# Designing a minibinder against an archaeal condensin subunit 1 domain protein

The target is a condensin complex subunit 1 C-terminal domain-containing protein from unclassified Theionarchaea, and the sequence here may be just one domain of it.

Target sequence: MNTLLRELSGGNLRSDGKADEVAERVMKTPQLLPKLIEGLAEPDEVIRGRTALALEKISQSNPELLEGCIPQFIERALTDDVPTVKWHLAIILGNVPLKRETDAVVSTLFHLLKDESVFVKSWSIVSLTILGREYKRKRKDIREEITLLKHDGSITVRKKVRKALTILQNENEPLPTGWSKAEGSKA

The site is mostly helical, taking in target residues such as V118, F119, S122, W123, I155, T156, K159, K160, K163 and W179. Loops contribute L13 through D16, S117 and S154. The binder is a helical minibinder of 65 residues.

Starting sequence: SELMEIVYDYIYEGSISEQEFMRRLRRANPGFSPATVEAIFEATEELMDGEITMEEFVAKVMAAL

The two are predicted to dock like this:
């Protein structure tokens, strides 16, 4: 375990630990990014969760730094059992500029729509909505997949589905407060 | 506090239904009015939607008590 990841260890997932400081350090010294990415494969779920949180913070401020890491995000989102890891990755996948990865990212988020966690489903809907606005070719498939959750057992999920479908039907409809966490990309 | 543990369990475990969350709130705090329980749930939704921070959430919960 590298020195950067030691700063993310200890306690439990209900604490962010030093995720903010680690994210800031990596943004100042991008050469540290590969060491942070190793944290997604750590056996300790606390390190994995705080790694995903630190990466989410980077995706908010400097999403372009993460363009080379999309395959690792996809792999972890599809294989991890920890809800906090999965929903941070769902957020990241909606924030990072996509080129050749658009289909794979949308598919990954469709998989996460079937998760048991309300928070994983909810953030996947948010990111799919952002992607559906940005990548017009995927918009129809995204609308159709989100619609499958319109009768979800969760009140929160049903509310997000209704809002997402409104946004995807009207390109000028604003995103709700809190749905757009990529404000750092505005400089 | 037991209230915050119930909230953290709901947020982080992922397998707790909204109905079970509300039941846990009522069981741990039998003196809460239905309005207090509803306010806590609404604040939890706002936190989950990214509309408020954890600090703002705690303040809203404390105001509902």
């Amino acid at each position: 375990m590298n020195t950067l990841l030691r700063e993310l260890s200890g306690g439990n997932l209900r604490s962010d630990g030093k995720a903010d400081e680690v994210a800031e350090r990596v943004m100042k010294t991008p050469q540290l990014l590969p060491k942070l990415i190793e944290g997604l494969a750590e056996p300790d779920e606390v390190i994995r969760g705080r790694t995903a949180l630190a990466l989410e913070k980077i995706s908010q401020s400097n999403p372009e730094l993460l363009e080379g890491c999309i395959p690792q995000f996809i792999e972890r989102a599809l294989t991890d059992d920890v809800p906090t890891v999965k929903w941070h990755l769902a957020i990241i996948l909606g924030n990072v500029p996509l080129k050749r990865e658009t289909d794979a990212v949308v598919s990954t988020l469709f998989h996460l729509l079937k998760d048991e966690s309300v928070f994983v489903k909810s953030w996947s809907i948010v990111s799919l909505t952002i992607l559906g606005r940005e990548y017009k070719r995927k918009r129809k498939d995204i609308r159709e997949e989100i619609t499958l959750l319109k009768h979800d057992g969760s009140i929160t999920v049903r509310k997000k589905v209704r809002k997402a479908l409104t946004i995807l039907q009207n390109e000028n409809e604003p995103l709700p407060t809190g749905w757009s966490k990529a404000e750092g990309s505005k400089a | 506090s037991e209230l915050m543990e119930i909230v953290y369990d709901y947020i982080y475990e992922g397998s707790i239904s909204e109905q079970e969350f509300m039941r846990r709130l009522r069981r741990a705090n039998p003196g809460f009015s239905p309005a207090t329980v509803e306010a806590i749930f609404e604040a939890t939704e706002e936190l989950m939607d990214g509309e408020i921070t954890m600090e703002e959430f705690v303040a809203k919960v404390m105001a509902a008590l």

Every structure and binding effect described here is a computational prediction, and none is a measurement. Each variant is built on the current lead, initially the starting design, and its edits carry forward only if it replaces that lead.

## The binder's helical surfaces

In the E45K variant, predicted recognition of the target is poorer. The edit reverses a charge on binder helix 3. Neither the starting design nor this variant has a reliable docked position, so there are no contacts to explain the difference.

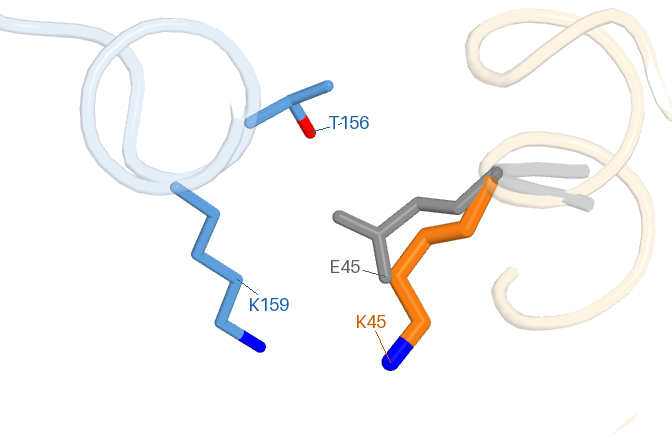
Binder edit E45K near target T156 and K159, with the old side chain in gray, the new one in orange and target residues in blue. Here and below, any dashes link polar atoms that lie close in one sampled model; some don't hold up in repeat predictions, and the text doesn't count them.

Against the target, the Y8K variant is predicted to perform worse than the current lead. A flexible, positive side chain replaces an aromatic ring on binder helix 1. Placement is again uncertain before and after, which leaves the cause open.

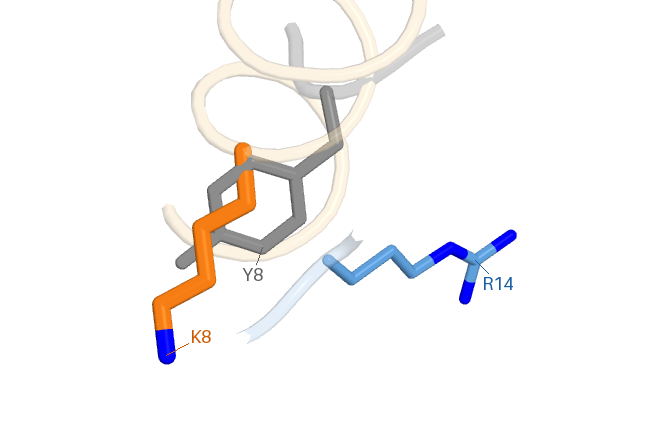
Binder edit Y8K, shown with target R14.

Engineered into the current lead, M54R tightens predicted binding. The binder now docks with confidence, and R54 on helix 4 forms a salt bridge with target D16. Methionine has no charge to offer that aspartate, so the new pairing plausibly helps settle the binder in one orientation. This variant becomes the current lead.

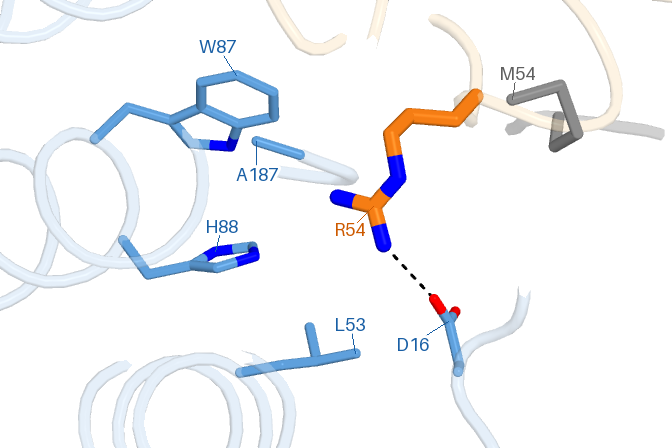
Binder edit M54R with target D16, L53, W87 and H88, the old binder laid onto the new pose.

## The binder's first loop and the polar and aromatic contacts

With G14D, the binder is expected to bind the target far more loosely. Binder G14 lies in the loop after helix 1, where its backbone hydrogen-bonds to the backbone of target S117. With aspartate, no dependable docking remains. Glycine allows close approach and unusual backbone angles, and a side chain may interfere with either.

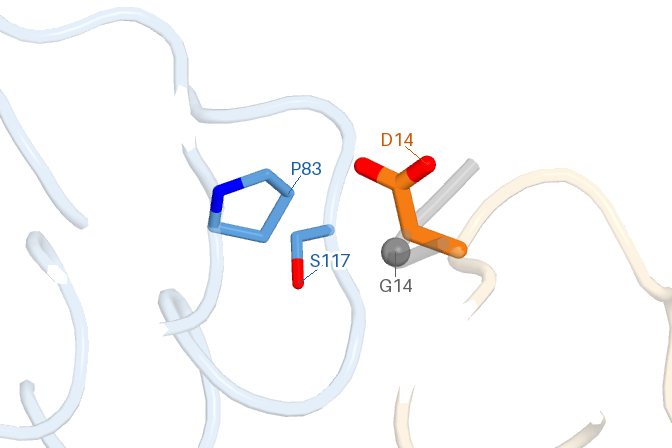
Binder edit G14D beside target P83 and S117.

Once Q19M and E55L are made together, the predicted interaction is severely undermined. In the current lead, Q19 on helix 2 only grazes target G153, while E55 on helix 4 sits near the like charge of target D16. Removing that repulsion might seem helpful, yet the variant cannot be placed with confidence. The contacts do not explain this, and neither edit can be singled out.

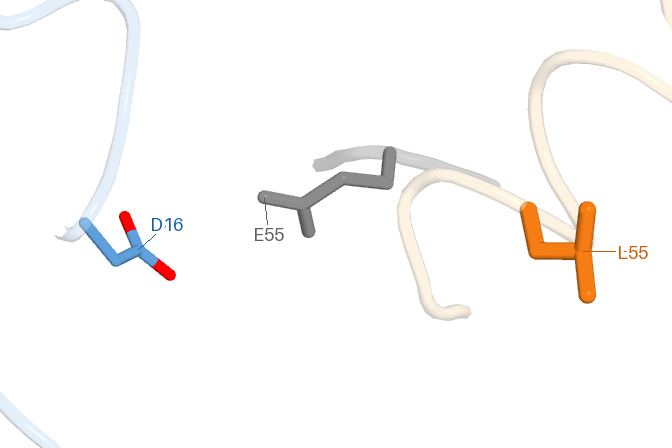
Binder edit E55L near target D16, with the variant laid onto the earlier design's pose.

With Y10M, the modelled binder holds the target much less firmly. Y10 on helix 1 rests against target F119, and with methionine the complex loses its defined arrangement. Both side chains can make hydrophobic contact, so the result suggests that the broad, rigid shape of the ring matters here.

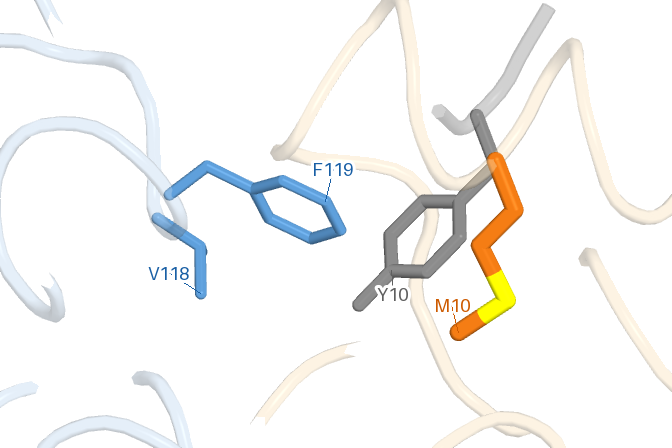
Binder edit Y10M with target V118 and F119.

In the variant combining G14R and D49Y, predicted recognition is far poorer. One edit puts a bulky side chain on the loop glycine that bonds to target S117. The other removes a helix 3 aspartate that forms a salt bridge with target K160 and a hydrogen bond to target W179. The docking becomes unreliable, and either change could be responsible. Like G14D, the result is consistent with a need for glycine in the loop.

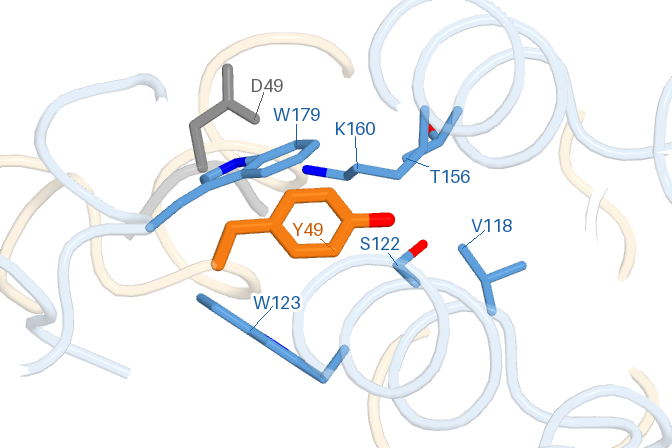
Binder edit D49Y among target S122, W123, K160 and W179, with the variant laid onto the earlier design's pose.

The variant pairing Y10M with E45R is predicted to perform far worse than the current lead. Binder E45 lies along target K159 and forms a salt bridge with it, so arginine would bring like charges together. The variant has no trustworthy placement. However, Y10M does comparable damage alone, so the cost of the charge reversal cannot be read from this pair.

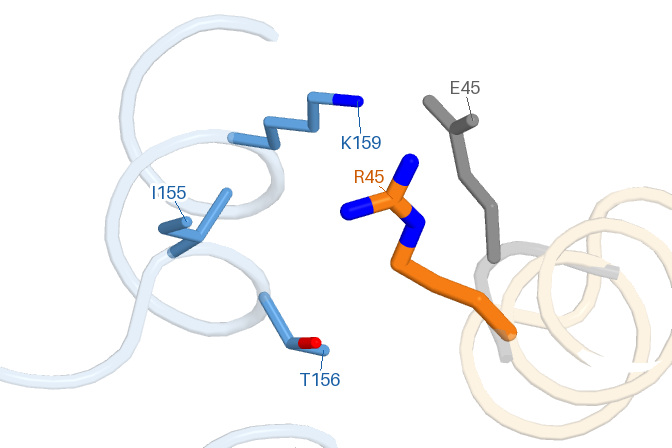
Binder edit E45R with target I155, T156 and K159.

Introduced into the current lead, E18L greatly loosens predicted binding. E18 on helix 2 nestles against target S154 and hydrogen-bonds to target S154 and T156, as well as to the backbone of I155 and T156. A carboxylate suits such a cluster of hydroxyl and amide groups. Leucine's side chain cannot accept hydrogen bonds, which probably explains why the binder no longer finds a clear position.

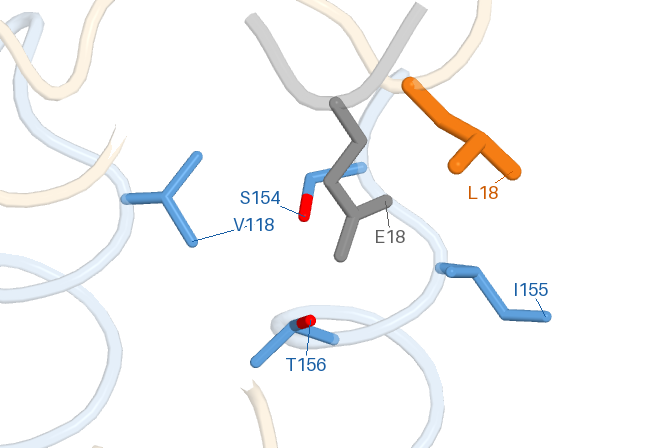
Binder edit E18L with target V118, S154, I155 and T156.

## Binder helices 1 to 3 around target F119

With M48T, the binder is expected to bind the target far more tightly. M48 on helix 3 lies against target F119, S122 and T156, and its backbone hydrogen-bonds to target K160. Threonine gives up the T156 contact, keeps the others and adds a hydrogen bond to K160.

Other contacts adjust too. Binder Y10 reaches target V118, binder T44 meets target T156, and binder D49 gains a salt bridge with target K163, although binder E18 loses its bond to the target's T156 backbone. A shorter, branched side chain may let the helix seat better than long, flexible methionine does. This variant becomes the current lead.

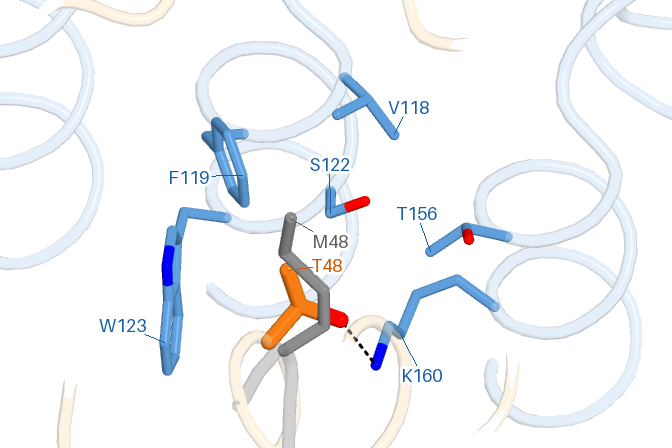
Binder edit M48T among target F119, S122, W123, T156 and K160.

Once D9Y and E45Q are both made, the modelled interaction is much weakened. D9 on helix 1 forms a salt bridge with target R14, and E45 forms another with target K159. Both replacements are neutral, and the binder's placement becomes uncertain. Lost charge pairing is a reasonable explanation, though the share due to each edit is unknown.

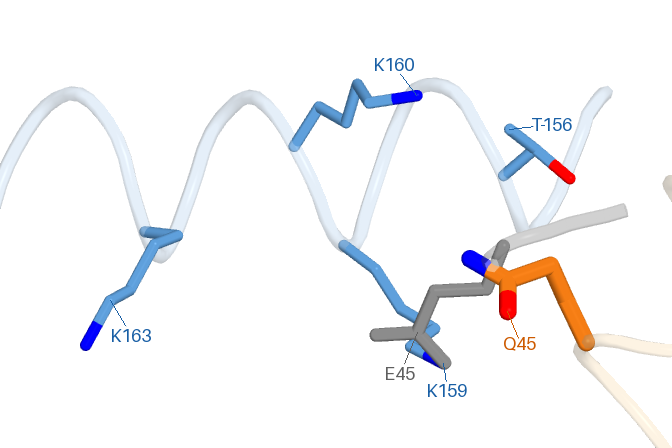
Binder edit E45Q with target T156, K159, K160 and K163.

With Y10M and Q19F, the binder is predicted to hold the target far less firmly. In the current lead, Y10 contacts both V118 and F119 on the target, whereas Q19 still just brushes target G153. No convincing docking survives. Losing the tyrosine ring may be enough to account for this, so the variant says little about phenylalanine at binder position 19.

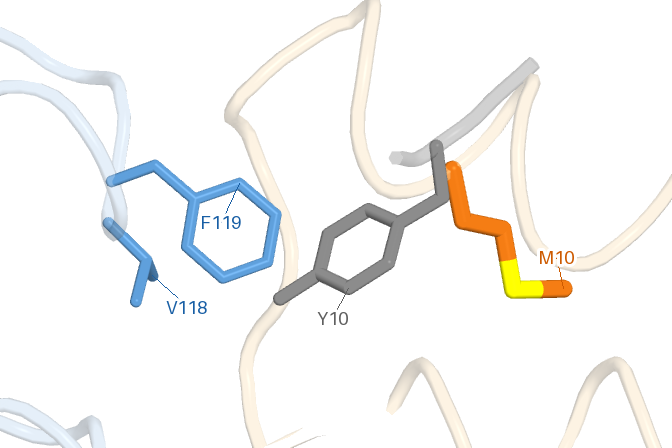
Binder edit Y10M shown against target V118 and F119.

In the variant carrying Y12F and E18T, predicted recognition is much poorer. Phenylalanine on helix 1 keeps the tyrosine's packing against target L13 and R14. Threonine only skims target V118, S154 and T156, without the glutamate's hydrogen bonds, and binder Y10 loses touch with target V118. The contacts point to E18T, in keeping with E18L, as threonine is probably too short to reach the same partners. A contribution from Y12F cannot be excluded.

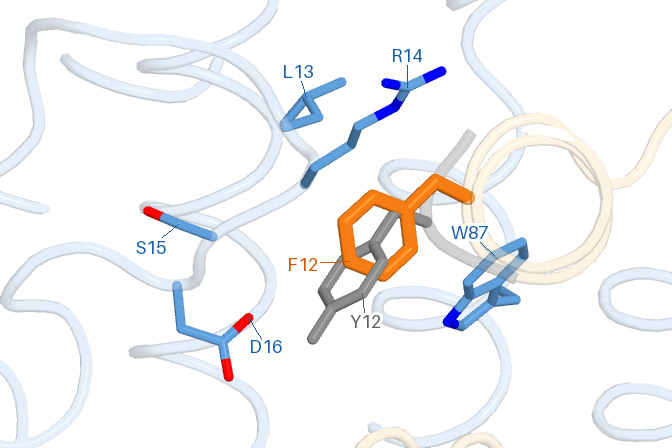
Binder edit Y12F with target L13, R14, S15 and D16.

Against the target, the variant with F41L and T48L is predicted to perform better than the current lead. Both edits are on helix 3. L41 contacts target I155, as the phenylalanine does. L48 gives up threonine's extra hydrogen bond to target K160, but keeps the backbone bond and extends its packing from target F119 and S122 to W123. Elsewhere, binder E18 regains its bond to the target's T156 backbone, and binder L47 leaves target F119.

Leucine, branched like threonine but more hydrophobic, may fill this aromatic patch better, and the threonine's hydrogen bond appears dispensable. The gain belongs to the pair, since neither edit is tested alone. This variant becomes the current lead.

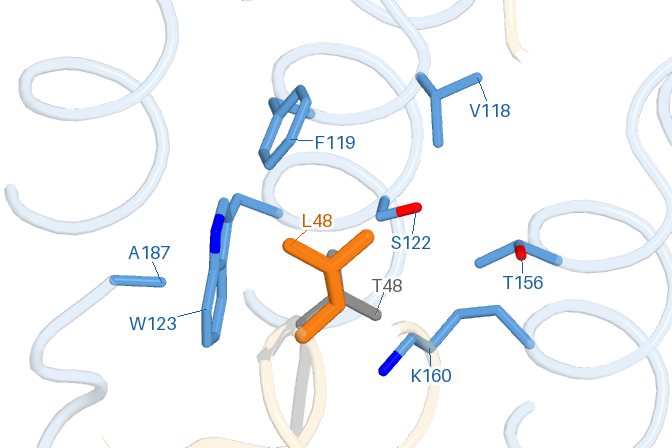
Binder edit T48L among target F119, S122, W123, T156 and K160.

## The target's lysine cluster and N-terminal loop

Built into the current lead, D49M sharply loosens predicted binding. Binder D49 forms salt bridges with target K160 and K163 and hydrogen-bonds to target W179. Methionine instead lies against target S122, W123 and K160, and the binder shifts.

Binder E45 trades its salt bridge with target K159 for one with K160 and comes up against target T156. Binder L41 and T44 lose their contacts with target I155 and T156, respectively. The aspartate seems to hold helix 3 in register in a way that hydrophobic contact cannot.

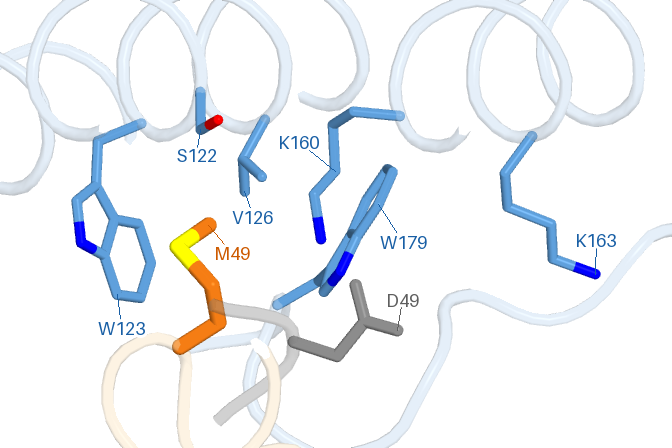
Binder edit D49M with target S122, W123, K160, K163 and W179.

With Y12R, the binder is expected to bind the target much more loosely. Binder Y12 lies across target L13, R14 and S15. Arginine keeps the L13 and R14 contacts and adds a hydrogen bond to the R14 backbone and a salt bridge with target D16. However, the S15 contact goes, as do binder E18's bond to the target's T156 backbone and binder L41's contact with target I155. The new polar contacts apparently do not make up for the ring and the poorer fit farther away.

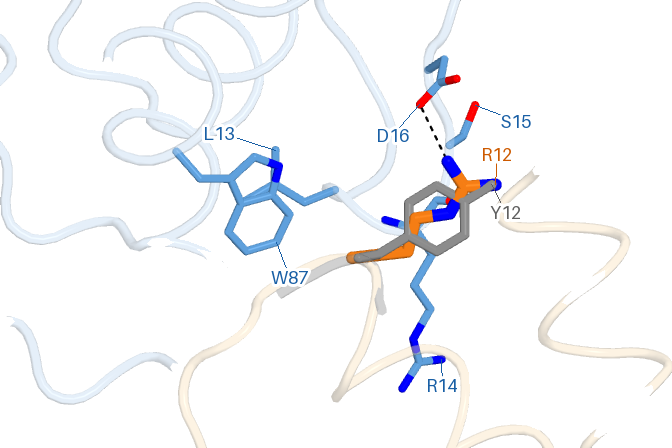
Binder edit Y12R with target L13, R14, S15 and D16.

## What the target wants from a binder

The best design overall carries F41L, M48L and M54R relative to the start. Its predicted binding is far better, and its interface is modelled with confidence.

Final sequence: SELMEIVYDYIYEGSISEQEFMRRLRRANPGFSPATVEAILEATEELLDGEITREEFVAKVMAAL

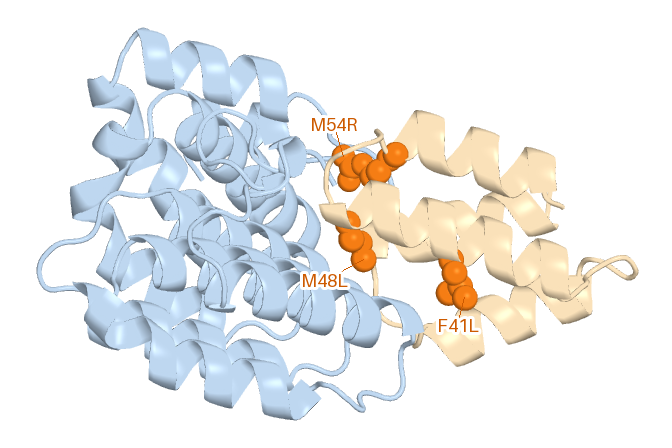
The whole final complex, with the target in pale blue, the binder in pale orange and the side chains that differ from the start as orange spheres.

The predictions favor a hydrophobic center built around target F119, which binder Y10, I11 and L48 cover. Position 10 does best with its aromatic ring. At position 48, branched side chains fare better than methionine, and leucine, tested alongside L41, also reaches target W123. Binder L41 and T44 extend the packing to target I155 and T156, while Y12 lies along the target's L13 to S15 loop.

Around that center, the predictions favor matched charges and precise hydrogen bonding. Binder D49 pairs with target K160 and K163, and binder R54 with target D16. Binder E45 faces target K159 and K163, and binder D9 faces target R14, though the separate value of these acids is less certain. Binder position 18 calls for glutamate to engage target S154 through T156, and position 14 for glycine beside target S117.

The predictions argue against adding a side chain at binder position 14, putting methionine at 10 or arginine at 12, and replacing the acids at 18 or 49 with neutral residues. A new contact, even a salt bridge, is best judged by whether the rest of the modelled interface stays in place.